# Fitting a minibinder to an LpdD-like chaperone-like protein from Mailhella

The chemical problem at this site was to cover two kinds of surface at once: nonpolar side chains from a helix and neighbouring strands, and polar backbone groups that cost energy to bury without a hydrogen-bond partner. The target was an LpdD-like chaperone-like domain-containing protein from Mailhella, possibly just one domain of it, and the binder was a helical chain of 63 residues. All structures and outcomes here were computed, and none was verified experimentally.

Target: MNSFGPFIAGSGNFRVEAFCRMAGEDLIISISGGESPHVGAVALAVPRETGRADNIGLLCAPGHRDDLPAHALAKKICAVLGRTVCLTVGLHVDNAGADDIALLVKNAEEAVATLTRAMQRVSAGISRA

Starting binder: NKKRRRKSIMFELMMQLMSISQQLPFNKGTGEAKKLIKEMKEVMEELKKRFSKKELIEAFAAL

This is the structural model for those sequences.
């Protein structure tokens, strides 16, 4: 079972990390950021056609707002890589305002983009070898 | 099959390198940076052990 990470974006209280573990061809990805690690939401996305994905499951812990980024990120990762994705998201900063939440989400998007781009590049390199 | 498993091992090791390389700027001037550099060397040595020079040159050319 192979795993890699973290891929990082942001700094200080707004630092976000993305880790990935392979389950065969499928991806188990955790995104955590802010002041304390946790799991606020879980999303499952499956590939349909090239560049398209469906979220087929979304769970959100009570009192958390991680469901919107979990839905969006799982769908995007799945669409880009063409692989089933199980994604957990936990983003938290104490006394967060809307700008704080937006920054955490932006950093999560950046960490995920770095991870997915790295996967595409490494996959392309191995195909040539 | 050995060919699929071999490529999977290369994928994992190369992704570990990508992650370590991406982490270094966030840890500049810290003890964590030294730890990351040591890990990078260990991953590179494992790649050299398992794969030929030709395979590594071809795989890294896309990065």
């Amino acid at each position: 079972m192979n795993s890699f990470g973290p891929f990082i974006a942001g700094s200080g209280n707004f630092r976000v990390e993305a880790f990935c573990r392979m389950a065969g061809e499928d991806l188990i990805i955790s995104i955590s950021g802010g002041e304390s690690p946790h799991v606020g939401a879980v999303a499952l996305a499956v590939p349909r056609e090239t560049g398209r994905a469906d979220n087929i499951g979304l769970l959100c812990a009570p009192g958390h707002r991680d469901d919107l980024p979990a839905h969006a990120l799982a769908k995007k990762i799945c669409a880009v890589l063409g692989r089933t994705v199980c994604l957990t998201v936990g983003l938290h900063v104490d006394n967060a305002g809307a700008d704080d939440i937006a920054l955490l989400v932006k950093n999560a998007e950046e960490a995920v983009a770095t991870l997915t781009r790295a996967m595409q590049r490494v996959s392309a390199g191995i195909s040539r070898a | 099959n050995k060919k699929r498993r071999r490529k999977s091992i290369m994928f994992e090791l190369m992704m570990q390198l990508m992650s370590i390389s991406q982490q270094l700027p966030f840890n500049k001037g810290t003890g964590e940076a030294k730890k990351l550099i040591k890990e990078m060397k260990e991953v590179m040595e494992e790649l050299k052990k398992r794969f030929s020079k030709k395979e590594l040159i071809e795989a890294f050319a896309a990065l």

Each mutant was built on and compared with the template, meaning the best design so far. Changes always refer to binder residues.

## 1. M14E/F26Q/E55Y/E58K

In the binder's first helix, Met14 lay against target Val122 and Ile126, and Phe26 against target Ile8 and Ala9. In its third, Glu58 touched target Ala129, which Glu55 only grazed.

The mutant came out behind in the prediction. Tyr55 and Lys58 contacted Ala129, and Gln26 and Gln16 hydrogen-bonded to the backbone of target Gly10 and Gly5, respectively. However, Glu14 lost Ile126 and Gln26 lost both former partners, so the new bonds may not have repaid the lost nonpolar contact.

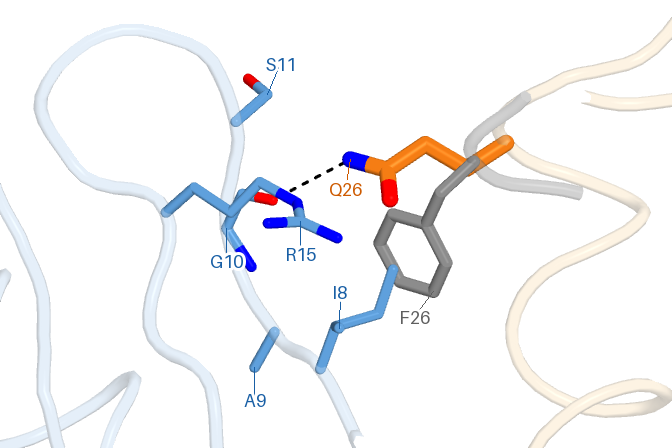
F26Q near target Ile8, Ala9 and Gly10, with the old side chain gray, the new one orange and target residues blue. The close-ups each come from a single predicted structure, whose polar contacts are dashed; the text goes by what most predictions agree on, which may be fewer bonds.

## 2. K7E/F11G/E12D/E58Q

Phe11, in the first helix, sat among target Phe4, Met22, Met119, Val122 and Ile126. Lys7 touched target Ile126, Glu12 target Asn2, and Glu58 target Ala129.

Predicted affinity was much lower, and the binder could not be placed reliably. Glycine removes the whole ring and favors helices poorly, making F11G the leading suspect.

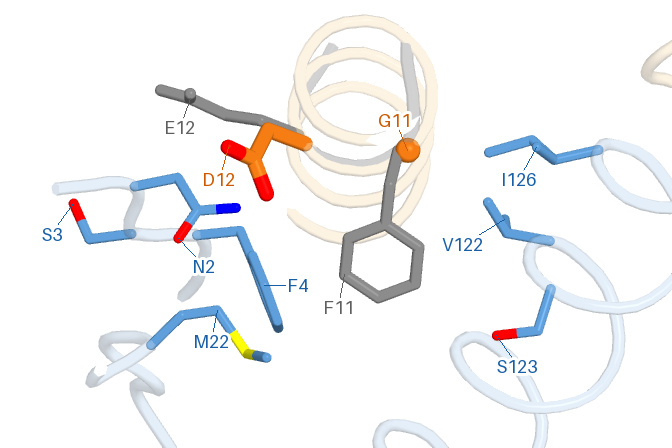
F11G/E12D laid onto the template's pose, near target Asn2, Phe4, Val122 and Ile126.

## 3. Q16Y/M18W/S19N/A62Q

Met18 contacted target Phe7, Ala118 and Val122, while Ser19 hydrogen-bonded to the backbone of target Gly5 and Pro6. Gln16 brushed target Ser3 and Phe4, and Ala62 skimmed the target helix around Gly125.

This set was predicted to bind far worse, with no dependable binding geometry. Every change added bulk, so crowding was plausible, particularly from tryptophan.

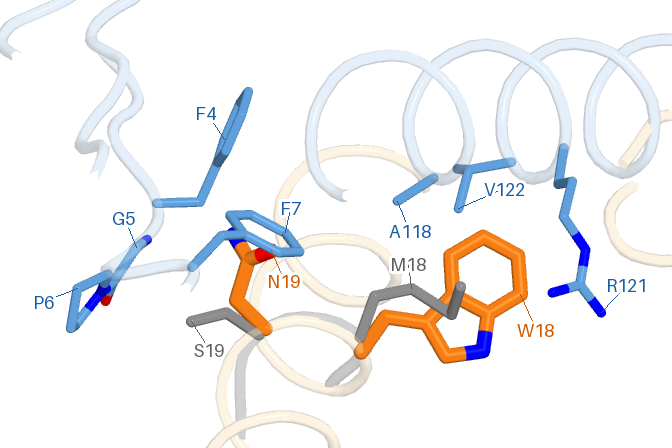
M18W/S19N overlaid on the template's pose, beside target Gly5, Pro6, Phe7 and Ala118.

## 4. M15L/Q23L/F26L/E58D

Met15 reached target Phe4, Phe7, Ala118, Met119 and Val122. Gln23 hydrogen-bonded to the target's Pro6 backbone, Phe26 covered target Ile8 and Ala9, and Glu58 met target Ala129.

The changes were expected to reduce affinity sharply, and the complex was left unresolved. Branched leucine may not have fitted where flexible Met15 did, and Leu23 could not supply glutamine's side-chain hydrogen bond.

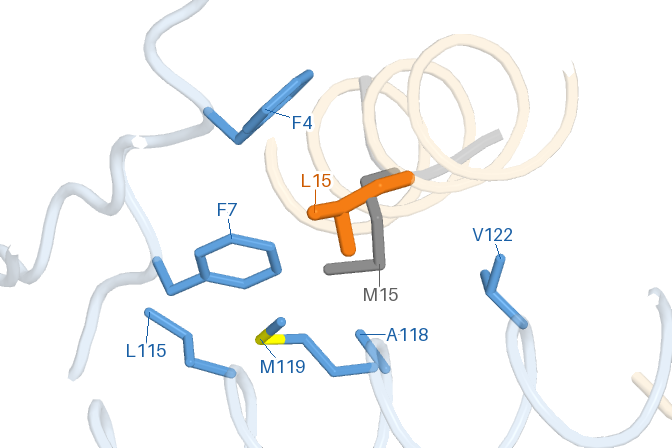
M15L among target Phe4, Phe7, Ala118, Met119 and Val122.

## 5. M14F/Q23L/A62H/L63Q

Met14 rested on target Val122 and Ile126, Gln23 bonded to target Pro6, and Ala62 lay close to target Gly125. The terminal Leu63 leaned on target Arg121 and Val122, its backbone also bonding to that arginine.

The mutant fell far behind in the prediction, its position uncertain. Added rings at 14 and 62, the missing Gln23 amide or a polar terminal side chain could each have contributed.

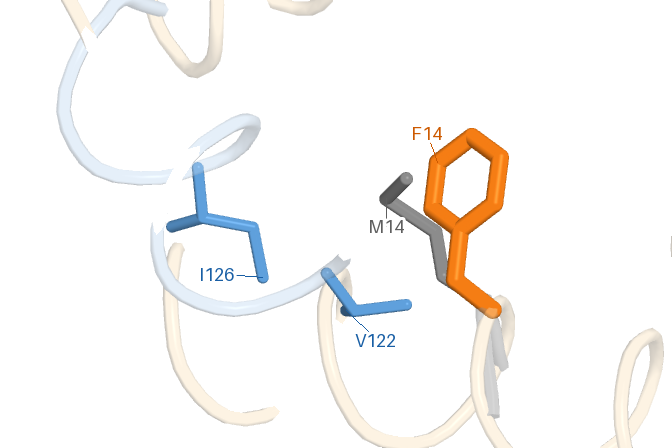
M14F superimposed on the template's pose, next to target Val122 and Ile126.

## 6. F11Y/M15F/M18Y/L63Q

Phe11, Met15 and Met18 formed a stripe along the first helix, covering the target's Phe4, Phe7 and helix face. All three touched target Val122, as did Leu63.

These changes were predicted to destabilize the complex severely, and no trustworthy arrangement emerged. Three larger side chains probably overfilled the interface, while the tyrosine hydroxyls risked burial without partners.

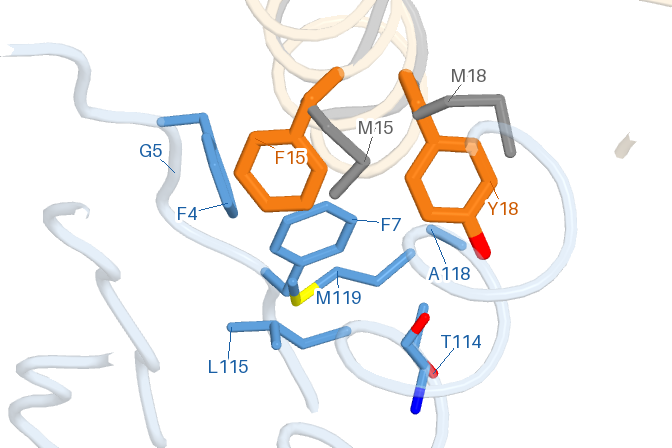
M18Y/M15F laid onto the template's pose, near target Phe4, Phe7, Ala118 and Met119.

## 7. F11L/E12K/M18P/E55K

Phe11 occupied the hydrophobic patch around target Met119, and Met18 lay by target Phe7 and Ala118. Glu12 touched target Asn2, while Glu55 hardly reached target Ala129.

Predicted affinity dropped steeply, without a credible docking. Proline lacks the backbone NH that a helix needs and probably distorted the main binding helix, so this said little about Leu11.

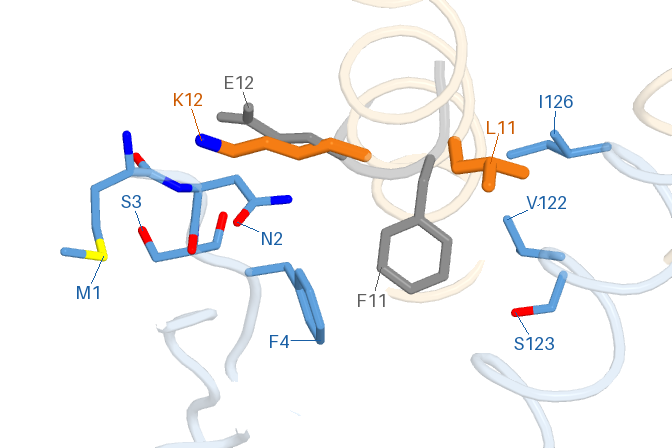
F11L/E12K overlaid on the template's pose, beside target Asn2, Phe4, Val122 and Ile126.

## 8. F11Q/M14E/M18L/E58K

Phe11 and Met14 together covered target Val122 and Ile126. Met18 touched target Phe7, Ala118 and Val122, and Glu58 target Ala129.

The mutant was predicted to bind much worse and could not be positioned with confidence. M14E and E58K had left a defined complex in mutant 1, which pointed toward polar Gln11 or reshaped Leu18, though the backgrounds differed.

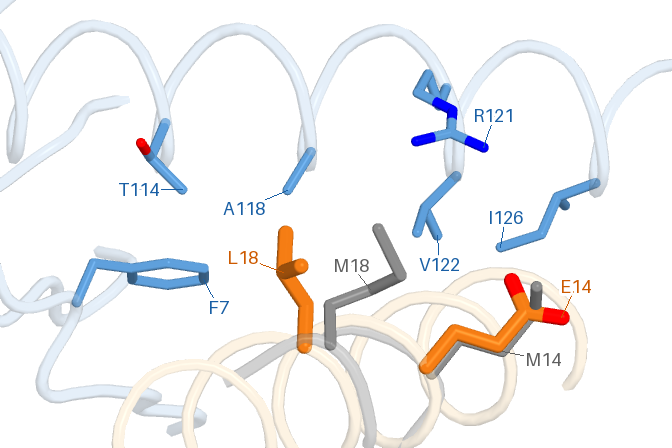
M18L/M14E superimposed on the template's pose, near target Phe7, Ala118, Val122 and Ile126.

## 9. K7W/S8L/F26V/A59Y

Lys7 touched target Ile126, Ser8 had no lasting partner, and Phe26 lay over target Ile8 and Ala9. Ala59 skirted target Gly125, Ile126 and Ala129.

A large loss of affinity was predicted, and the binding mode was unclear. Rings at 7 and 59 may have crowded the end of the target helix, while valine offered less reach at 26.

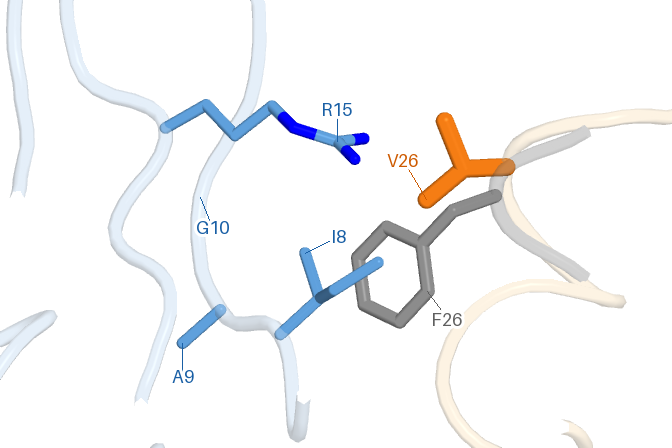
F26V laid onto the template's pose, by target Ile8, Ala9 and Gly10.

## 10. Q22N/F26M/E39R/E58T

Gln22 touched target Phe7, Ile8 and Thr114 and hydrogen-bonded to the Ile8 backbone. Phe26 contacted target Ile8 and Ala9, and Glu58 target Ala129. Glu39, in the second helix, had no stable target contact.

This mutant came out ahead in the prediction and became the template. Asn22 kept the backbone bond, Met26 retained Ile8, and Thr58 added target Arg128; Arg39 stayed out of the interface. Binder Ser8 gained a hydrogen bond to target Asn2, while Ser19 lost both of its backbone bonds. The binder may have settled slightly differently, but the contacts did not single out a cause.

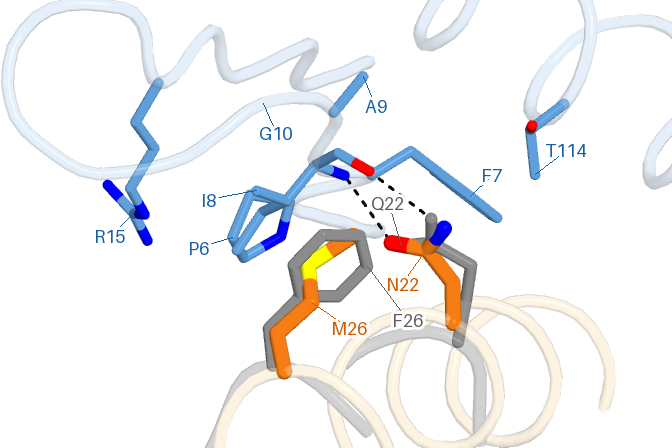
Q22N/F26M beside target Phe7, Ile8, Ala9 and Thr114.

## 11. E12D/M14Q/M15F/A62S

Glu12 met target Asn2, Met14 target Val122 and Ile126, and Met15 the patch spanning target Phe4, Phe7 and Met119. Ala62 lightly touched the target helix.

Predicted binding was far poorer than the template's, with no reliable placement. As in mutant 6, a rigid ring at 15 may have fitted badly, and Gln14 brought polarity to a greasy surface.

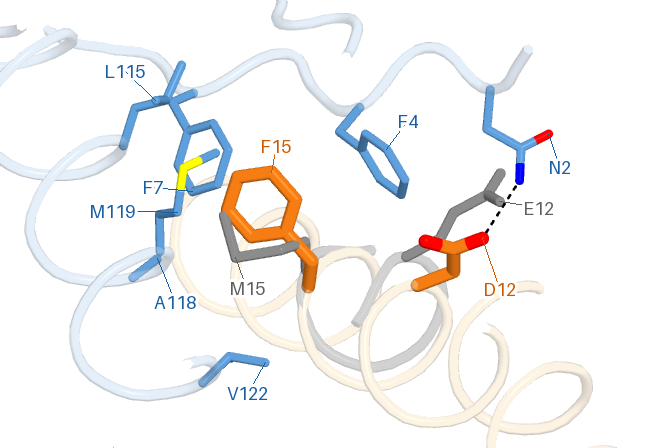
M15F/E12D near target Asn2, Phe4, Phe7 and Met119.

## 12. K7N/F11Y/M18H/M26Y

Lys7 touched target Ile126, and Phe11 target Phe4, Met119, Val122 and Ile126. Met18 now contacted target Phe7 and Ala118, and Met26 target Ile8.

The set was expected to reduce affinity greatly, and the geometry was again uncertain. Tyr11 and His18 both put polar groups against hydrocarbon, a likely cost.

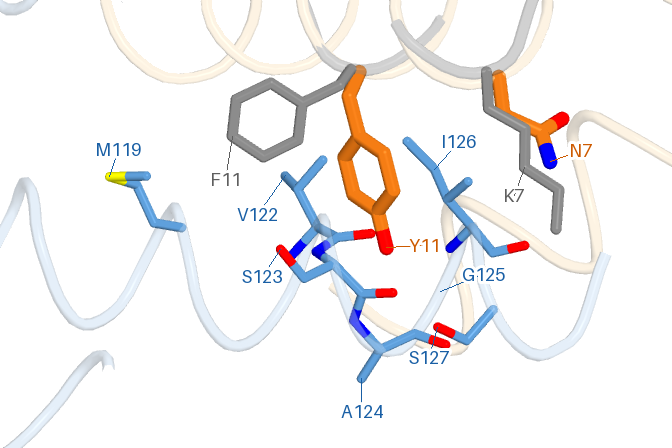
F11Y/K7N overlaid on the template's pose, near target Met119, Val122, Ser123 and Ile126.

## 13. K7M/S8G/F11W/L63M

Lys7 and Phe11 shared target Ile126, with Phe11 extending to target Phe4, Met119 and Val122. Ser8 bonded to target Asn2, and Leu63 contacted target Arg121 and Val122.

Predicted affinity was lower. Trp11 nevertheless kept phenylalanine's partners, added target Met22 and hydrogen-bonded to target Ser123. Met7 and Met63 preserved their side-chain contacts, but Gly8 lost Asn2 and the backbone bond from 63 disappeared. Glycine may also have loosened the helix, so tryptophan was not necessarily responsible.

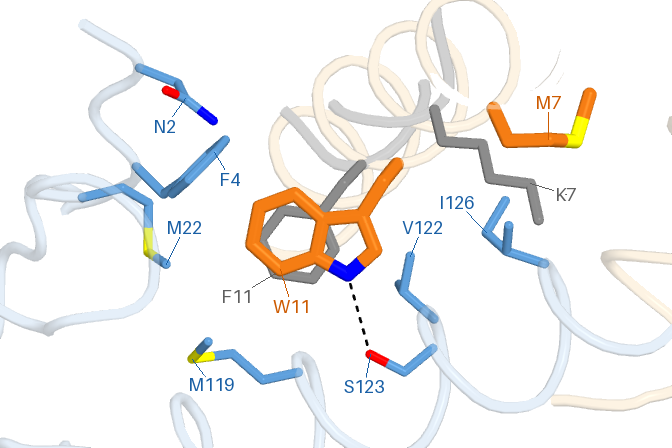
F11W/K7M among target Phe4, Met22, Ser123 and Ile126.

## 14. S8M/E12L/M18V/V43I

Ser8 hydrogen-bonded to target Asn2, which Glu12 also touched. Met18 contacted target Phe7 and Ala118, while Val43, in the second helix, had no regular target partner.

The mutant was predicted to bind better and became the template. Leu12 and Val18 kept their predecessors' contacts, and Ile43 remained off the interface. Met8 gave up the hydrogen bond and only brushed target Met22, Gly24 and Glu25. The contacts did not explain the gain, although removing charge at 12 or fitting a compact side chain at 18 may have helped.

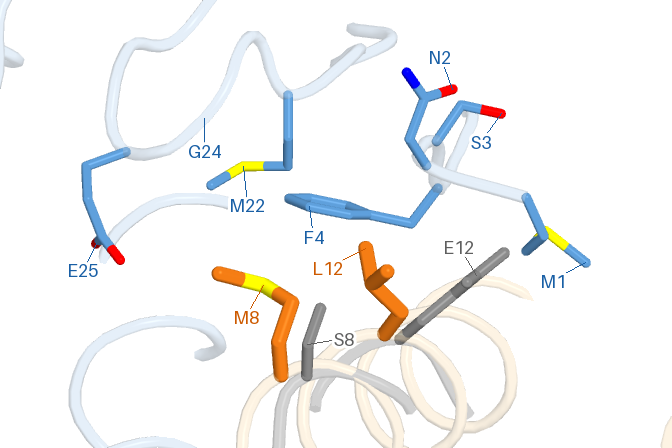
E12L/S8M near target Asn2, Met22, Gly24 and Glu25.

## 15. M10Q/F11H/T58M/A62L

Met10 touched target Ile126, and Phe11 bridged target Phe4, Met119, Val122 and Ile126. Thr58 contacted target Arg128 and Ala129, while Ala62 skimmed the target helix.

The prediction put this mutant far behind. His11 lost Phe4 and Met119, and Met58 lost Arg128. Gln10 kept Ile126, which binder Ala59 now also met, and Leu62 pressed against target Ala124, Gly125 and Arg128. A smaller, more polar ring at 11 probably cost more than these additions returned.

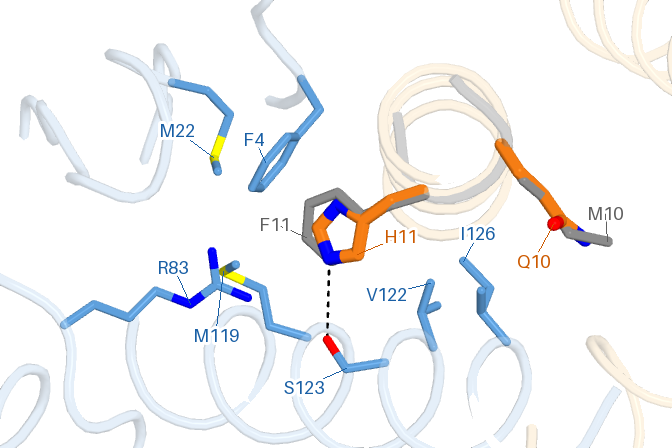
F11H/M10Q beside target Phe4, Met119, Val122 and Ile126.

## 16. M8S/L12S/A59F/A62E

Met8 grazed the target around Gly24, and Leu12 touched target Asn2. Ala59 and Ala62 made only glancing contact around target Gly125.

These changes were predicted to destabilize the complex substantially. Yet Ser8 bonded to target Asn2, Ser12 to the target's Met1 backbone, Phe59 contacted target Ile126 and Ala129, and Glu62 formed a salt bridge with target Arg128. Meanwhile Met14 lost Ile126, and Gln16 lost a bond to the target's Ser3 backbone. Bulk on the third helix may have levered the first out of place.

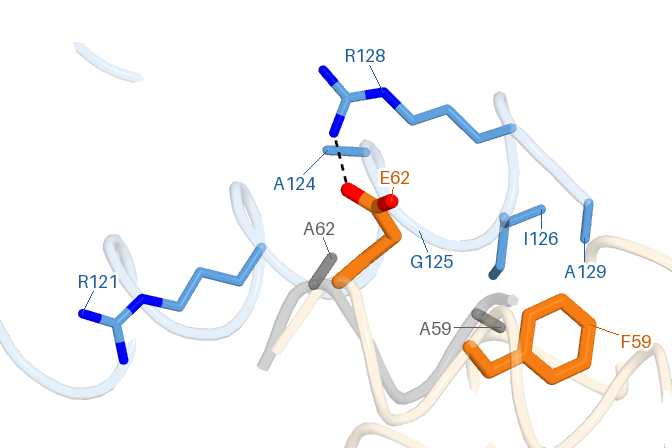
A62E/A59F near target Gly125, Ile126, Arg128 and Ala129.

## The overall best design

Mutant 14 was the best, carrying S8M/E12L/M18V/Q22N/F26M/E39R/V43I/E58T. It came out ahead of the starting binder in the prediction, with a confidently modelled interface.

Final binder: NKKRRRKMIMFLLMMQLVSISNQLPMNKGTGEAKKLIKRMKEIMEELKKRFSKKELITAFAAL

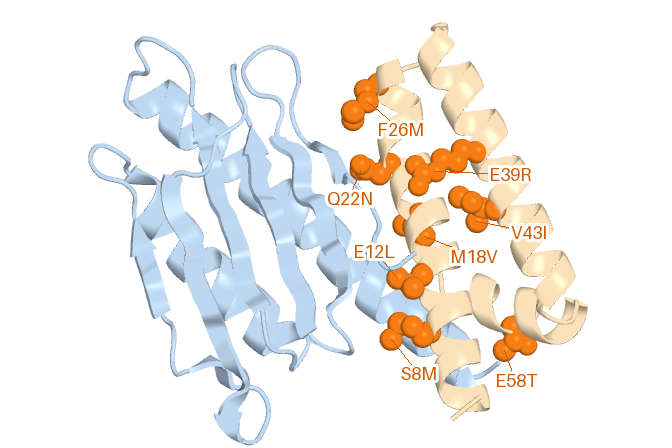
The final complex, with the target pale blue, the binder pale orange and side chains that differ from the start as orange spheres.

## What this target wants

Because changes always came in groups, these preferences were inferred. The predictions favored a nonpolar stripe on the binder's first helix: Phe11 and Met15 over target Phe4, Met119 and Val122, Met10 and Met14 against target Ile126, and compact Val18 by target Phe7 and Ala118. Every mutant that replaced Phe11, Met14 or Met15 fell behind, as did those with a ring, proline or leucine at 18.

Along the target's exposed backbone, the predictions favored amide side chains, with Gln16, Asn22 and Gln23 bonding to target Ser3, Ile8 and Pro6, respectively. Leu12, Met26, Thr58 and Leu63 suited the margins, and alanine was preferred at 59 and 62, facing the target helix near Gly125.

The modelled results argued against polar groups in the stripe, helix-breaking residues and extra bulk at 59 or 62. An added hydrogen bond or salt bridge did not raise predicted affinity in mutants that also lost nonpolar contact at the center of the interface.